# Mutating a minibinder against a bacterial pyrophosphokinase

The site posed a problem of mixed chemistry: exposed leucines and a proline, which favor nonpolar partners, lay among charged side chains and backbone groups that need water or a polar partner. It belonged to 2-amino-4-hydroxy-6-hydroxymethyldihydropteridine pyrophosphokinase from a Leptospiraceae bacterium, and the binder was a 63-residue miniprotein. All structures and binding effects here were computed and would need experimental confirmation.

Target sequence: MNPDKLCLISLGSNIGNRVHYIHQAELLISLHPEIQIEKKSSLLETKALEVTNQPDFINSVMKIRTHLAPECLLGVFQNIEFKIGRIKRFEKGPREIDIDLLYFSDFRINTNALTIPHHSLFTRPFIRKLIQEIGEETIYSKIGDLEHA

Starting binder: MSEEERLMRYGESFRKTLRHLRGEGFDLTFEEAVEKTIELTGVIPTEKEVKFFRKIYDEVVNQ

Computed backbone of the complex, before any changes:
Amino acid sequence: MNPDKLCLISLGSNIGNRVHYIHQAELLISLHPEIQIEKKSSLLETKALEVTNQPDFINSVMKIRTHLAPECLLGVFQNIEFKIGRIKRFEKGPREIDIDLLYFSDFRINTNALTIPHHSLFTRPFIRKLIQEIGEETIYSKIGDLEHA
Amino acid sequence: MSEEERLMRYGESFRKTLRHLRGEGFDLTFEEAVEKTIELTGVIPTEKEVKFFRKIYDEVVNQ
Repeated sequence: MNPDKLCLISLGSNIGNRVHYIHQAELLISLHPEIQIEKKSSLLETKALEVTNQPDFINSVMKIRTHLAPECLLGVFQNIEFKIGRIKRFEKGPREIDIDLLYFSDFRINTNALTIPHHSLFTRPFIRKLIQEIGEETIYSKIGDLEHA
Repeated sequence: MSEEERLMRYGESFRKTLRHLRGEGFDLTFEEAVEKTIELTGVIPTEKEVKFFRKIYDEVVNQ
């Protein structure tokens, strides 16, 4: 029997009722029988940095546990995004909901579909702040050398 | 995970779904509650799990 693995994810929304979309994602994750939520961060508003003139983001981070493989978990999150009504737009455009897989136990994954540890752990200071809020900052000691790989 | 552990996790998912929808004011039949759980989670229960869901449904509805 494989034990459940620690996973860190981020939730983001920058269009529509952003808080509502975040709460819908949290609900659907909480209802999934193969995912256990252990901690959730507060919501944090940040500016959209990659494309100018977009609405601000609401962001949060969650600590979860699952026995699902990372690719299966990604599929669950993509299904949740679809159910919430994420509309395909131009690249890096506004999104009703983004669910990103940041960290998955000691796994290292670099495929077309999935990069773990996720680049935002290193490039977005607000992610580190939210991870610290939920008591998981020690992952940075484990992955800190990866920033230069 | 064991069959018993899976049954308990899937049963708890169903219970949470049923309680959430009833809190929103929906009165669901058992069949509607199972169908909604599949829709929301994307997970299809086994026959054993459905039998267990019936017990949970009766507990929640009759409280």

The binder's first helix lay against target L27, L31, P33 and E34 and reached D4, while its second helix and the following loop met L28, L31, H32, P33 and K83. Each candidate was made from, and compared with, the best design so far, called the template. All mutations were in the binder.

## 1. Y10A

Y10, in the first helix, packed against target P33 and E34 and hydrogen-bonded to E34. When it came to Y10A, predicted binding got worse. Alanine only grazed P33, suggesting that a methyl group could replace neither the ring's surface nor its polar tip. The template was kept.

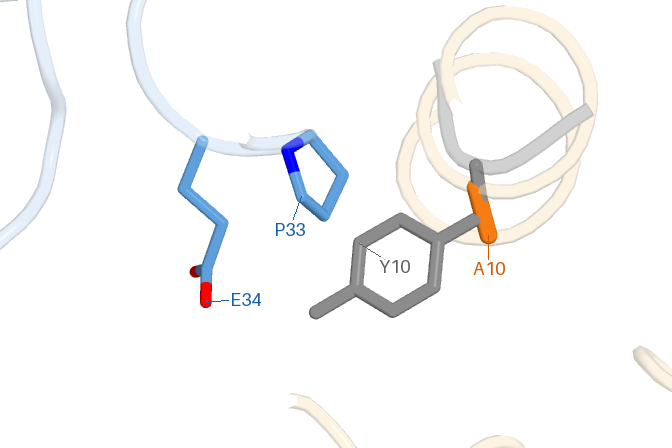
Y10A beside target P33 and E34, with the old side chain gray, the new one orange and target residues blue. Each close-up shows one of several predicted models, with close polar atoms joined by dashes; the description keeps to bonds found in a majority of the models.

## 2. E5D and Y10M

E5, in the first helix, had no lasting contact, whereas Y10 engaged target P33 and E34. With E5D and Y10M in place, predicted binding stayed about level. Methionine packed on P33 without engaging E34, and D5 brushed target M1. Binder R9 gained packing on P33, and binder K16 a hydrogen bond to the target S30 backbone, perhaps offsetting the loss. The template was unchanged.

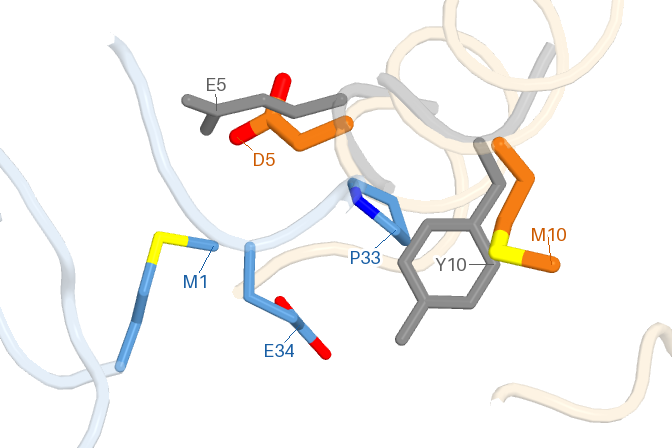
Y10M and E5D with target M1, P33 and E34.

## 3. R9Q and K16L

In the first helix, R9 formed a salt bridge with target D4, and K16 lightly touched target S30 and L31. Given R9Q and K16L, modelled binding dropped sharply. No reliable complex emerged. Losing the charge opposite D4 was a plausible cause, although K16L could have contributed. Both were discarded.

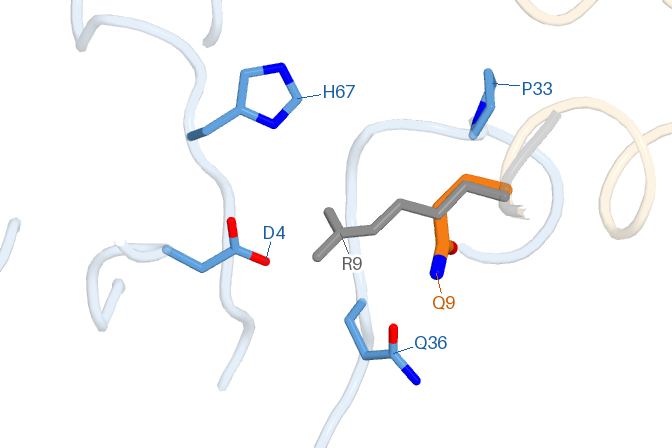
R9Q, overlaid on the template's pose, with target D4, P33, Q36 and H67.

## 4. L40P

L40, late in the second helix, packed against target L28. L40P was predicted to impair binding severely, and was rejected. The binder had no well-defined placement. Proline shortens the nonpolar side chain and lacks the amide hydrogen a helix needs, so both packing and local shape may have suffered.

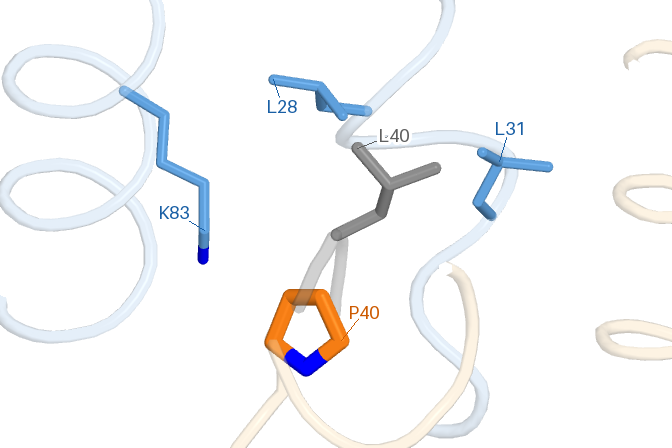
L40P, overlaid on the template's pose, with target L28, L31 and K83.

## 5. E5F and S13G

E5 lacked a steady partner, while S13, in the first helix, hydrogen-bonded to the target L31 backbone and packed on P33. For E5F with S13G, computed binding got worse. F5 barely reached target Q36, and G13 only skimmed L31. Binder R9 left D4 for P33 and the target I35 backbone, and Y10 lost E34. Removing the serine hydroxyl may have let the helix shift, though the mutations were not separated here. Neither was kept.

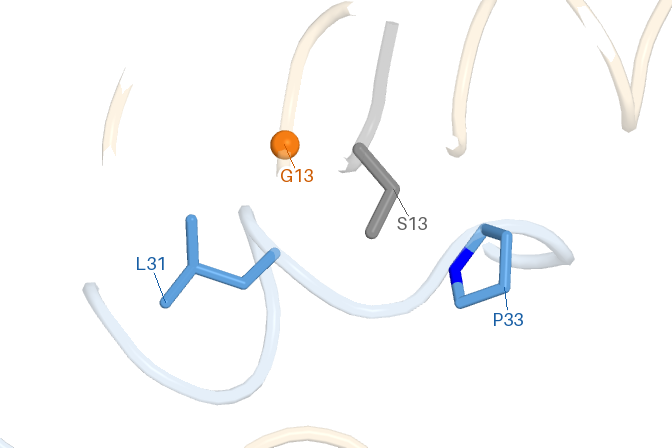
S13G with target L31 and P33.

## 6. R9N and L40Q

R9 paired with target D4, and L40 rested on target L28. With R9N and L40Q in place, predicted binding fell steeply, and the template stood. No dependable pose was found. Neutral amides had replaced both a charge and a hydrophobic contact, and either loss might have sufficed.

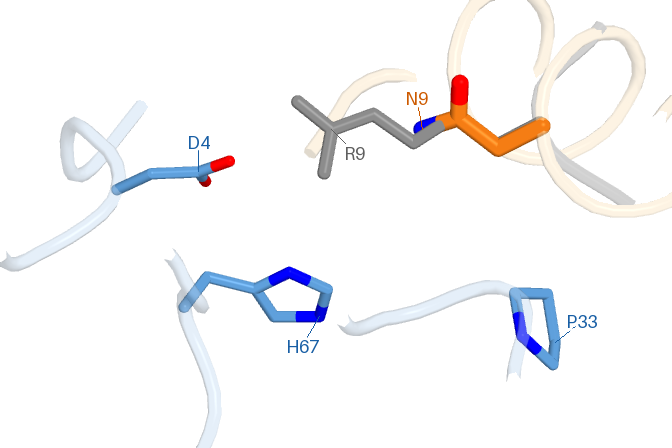
R9N, overlaid on the template's pose, with target D4, P33 and H67.

## 7. R9E

This candidate changed only R9, the partner of target D4. Given R9E, expected binding dropped greatly. The complex could not be modelled with confidence, plausibly because an acid now faced the acidic D4, with target E34 also nearby. Arginine was retained.

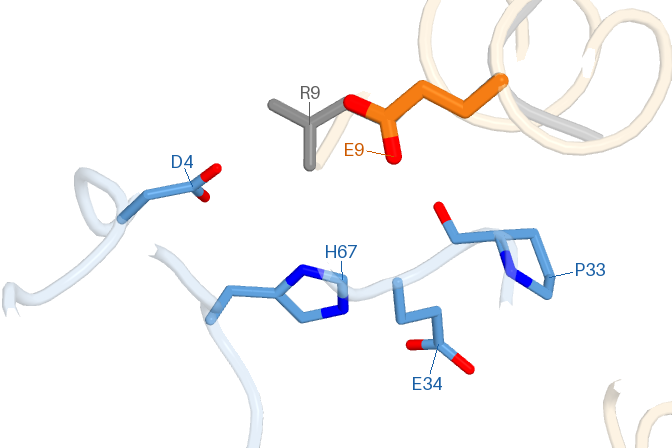
R9E, overlaid on the template's pose, with target D4, P33, E34 and H67.

## 8. T17V and T37W

T17, in the first helix, grazed target L31, and T37, in the second, made no steady contact. Together, T17V and T37W were predicted to improve binding. V17 packed on L31 and W37 on target P33. Binder R6 gained a salt bridge to target E34, while binder T41 lost L31. Added nonpolar coverage was a reasonable explanation, since aromatic rings pack well on proline, but neither mutation could be credited alone. This candidate became the template.

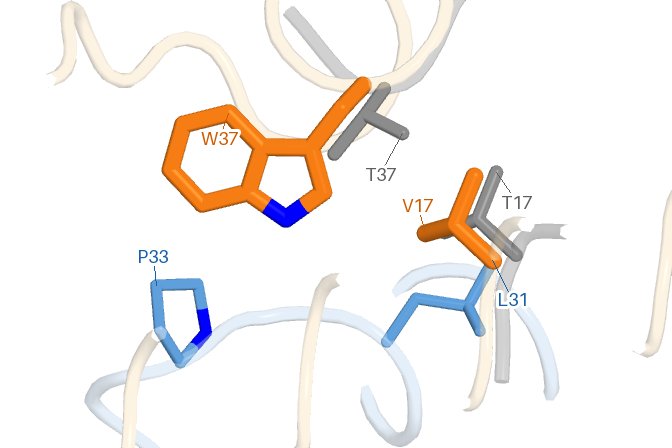
T17V and T37W with target L31 and P33.

## 9. R9Y and Y10L

R9 bridged to target D4, and Y10 engaged target P33 and E34. When it came to R9Y and Y10L, predicted binding got far worse. No credible arrangement remained. Tyrosine lacks arginine's charge and leucine cannot donate a side-chain hydrogen bond, so both acids presumably lost partners. The pair was dropped.

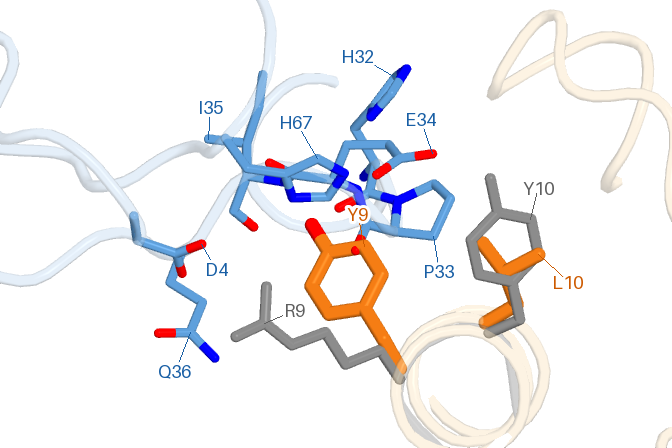
R9Y and Y10L, overlaid on the template's pose, with target D4, H32, P33, E34, I35, Q36 and H67.

## 10. V17T and E59K

V17 packed on target L31, while E59, in the third helix, had no stable target contact. With V17T and E59K in place, modelled binding rose. The restored threonine barely touched L31, K59 found no partner, and the bridge from binder R6 to target E34 disappeared. These contacts did not explain the gain, though valine was evidently dispensable in this combination. The candidate became the template, carrying T37W and E59K.

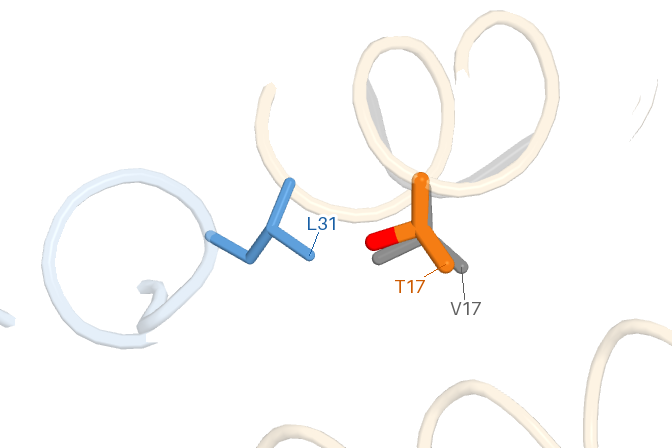
V17T with target L31.

## 11. W37V and G42E

W37 packed on target P33, and G42, in the loop after the second helix, lightly touched target N79 and K83. Given W37V and G42E, predicted binding dropped. V37 lost contact, whereas E42 packed on both of its target neighbors, hydrogen-bonding to N79 and forming a salt bridge with K83. Binder R9 traded D4 for P33 and Q36, binder M1 met E34, and Y10 lost E34. The new polar contacts apparently could not offset the losses, for which either mutation might have been responsible. Neither was adopted.

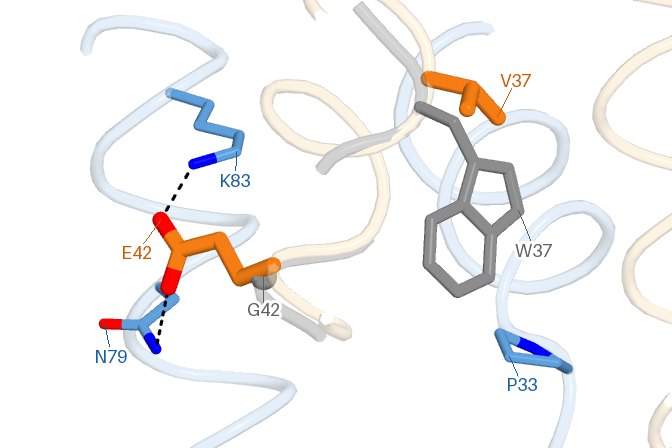
G42E and W37V with target P33, N79 and K83.

## 12. S13V and L40D

S13 bonded to the target L31 backbone and packed on P33. L40 packed on target L28, and its backbone now hydrogen-bonded to target K83. S13V with L40D was predicted to impair binding greatly, and no trustworthy pose resulted. Valine removed a hydroxyl and aspartate put charge beside a leucine, so each was a likely mismatch. The template stayed.

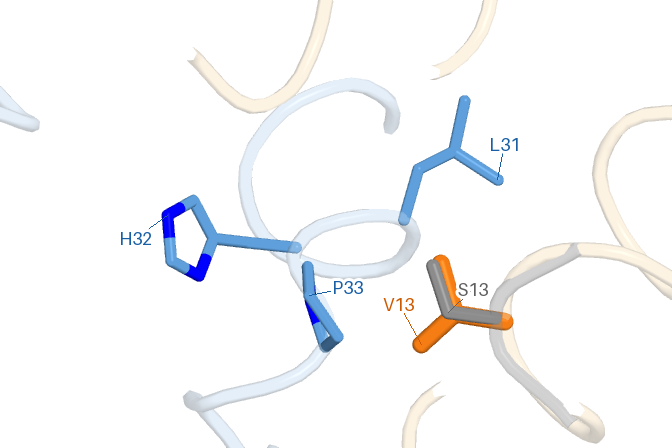
S13V, overlaid on the template's pose, with target L31, H32 and P33.

## 13. R9S and T17W

R9 paired with target D4, and T17 just reached target L31. For R9S with T17W, computed binding got much worse. The binder's position was uncertain. Serine lacks the length and charge to pair with D4, consistent with the other replacements of R9, although crowding by tryptophan was also possible. Both were set aside.

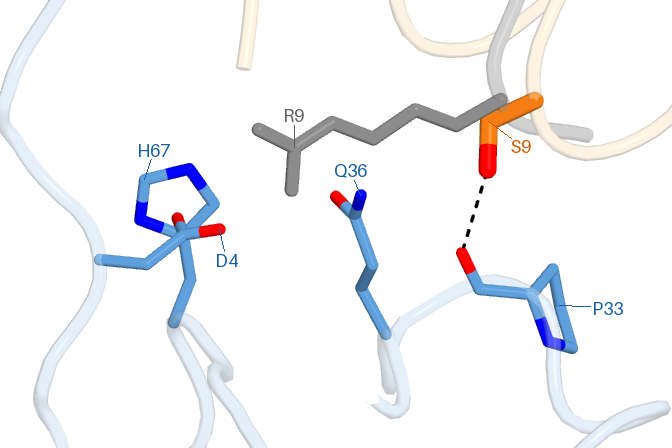
R9S with target D4, P33, Q36 and H67.

## 14. E49Q

E49, in the third helix, made no steady target contact. With E49Q in place, predicted binding rose. Q49 was equally unengaged, but the salt bridge between binder R6 and target E34 returned. Removing a negative charge might have eased the approach to the site's acids, though no direct contact explained the effect. E49Q joined the template.

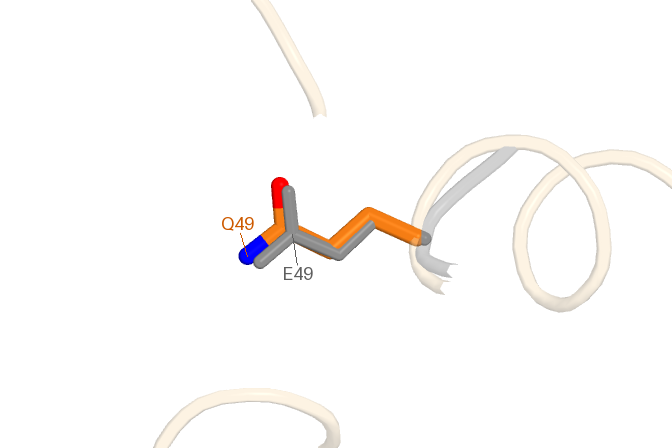
E49Q, with no target residue close enough to be drawn.

## 15. S13G

S13 still bonded to the target L31 backbone and packed on P33. Given S13G alone, modelled binding dropped sharply. Glycine kept only a faint contact with L31. This isolated the serine's importance, probably as a small hydrogen-bonding anchor, although glycine may also have loosened the helix. Serine was retained.

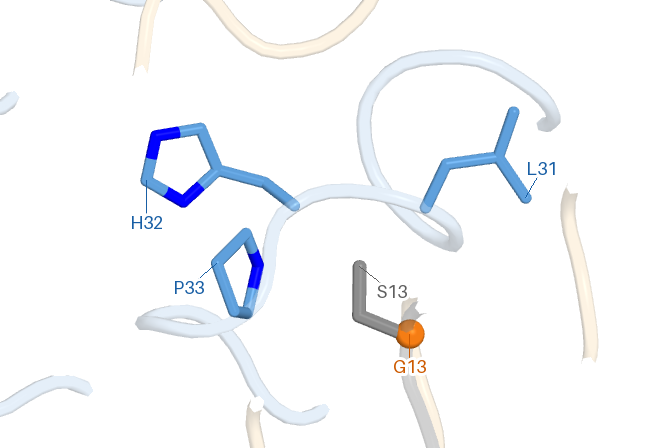
S13G with target L31, H32 and P33.

## 16. L40E and G42E

L40 packed on target L28 and bonded through its backbone to K83, which G42 barely touched. L40E with G42E was predicted to impair binding severely. No convincing complex formed, despite the nearby lysine. G42E had allowed a pose in candidate 11, so suspicion fell mainly on the loss of leucine against L28. The template was kept.

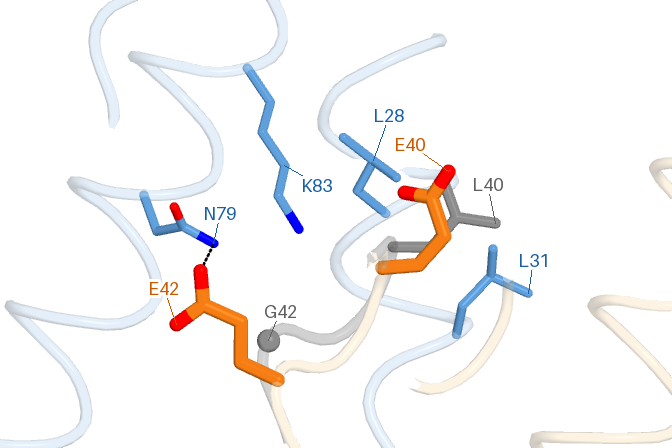
L40E and G42E, overlaid on the template's pose, with target L28, L31, N79 and K83.

## What the predictions favored

The best design was candidate 14, carrying T37W, E49Q and E59K. Its interface was modelled with confidence, and its predicted binding was far better than that of the start.

Final binder: MSEEERLMRYGESFRKTLRHLRGEGFDLTFEEAVEKWIELTGVIPTEKQVKFFRKIYDKVVNQ

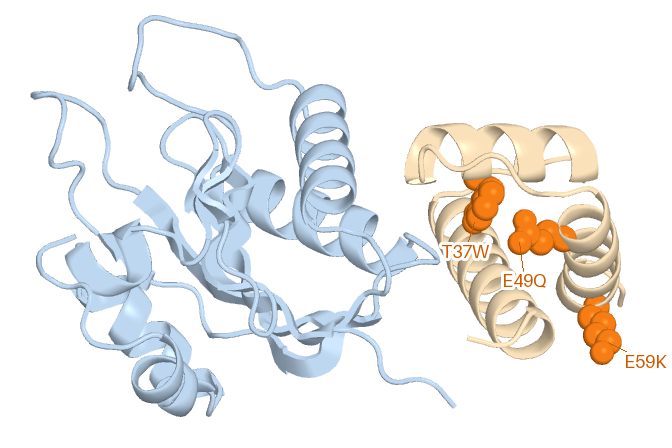
The final complex, with the target pale blue, the binder pale orange and side chains differing from the start shown as orange spheres.

The predictions favored a nonpolar center with polar anchors. Binder position 9 called for arginine opposite target D4, position 13 for serine against the L31 backbone, and position 40 for leucine against L28. Position 10 suited a sizeable side chain on target P33, with tyrosine also reaching E34 and methionine tolerated alongside E5D. Tryptophan at 37 appeared useful on P33, although it was never tested alone. Binder R6 on target E34, H20 on L27, and T41 and V43 around P33 contributed contacts but were never varied. Away from the interface, less negative charge accompanied both later gains, for uncertain reasons.

The predictions argued against an acid at 9, alanine at 10, glycine at 13 and proline at 40. On evidence from paired mutations, they also disfavored neutral residues at 9, polar or acidic residues at 40, and gaining peripheral contacts at the expense of those with target D4, P33 and E34.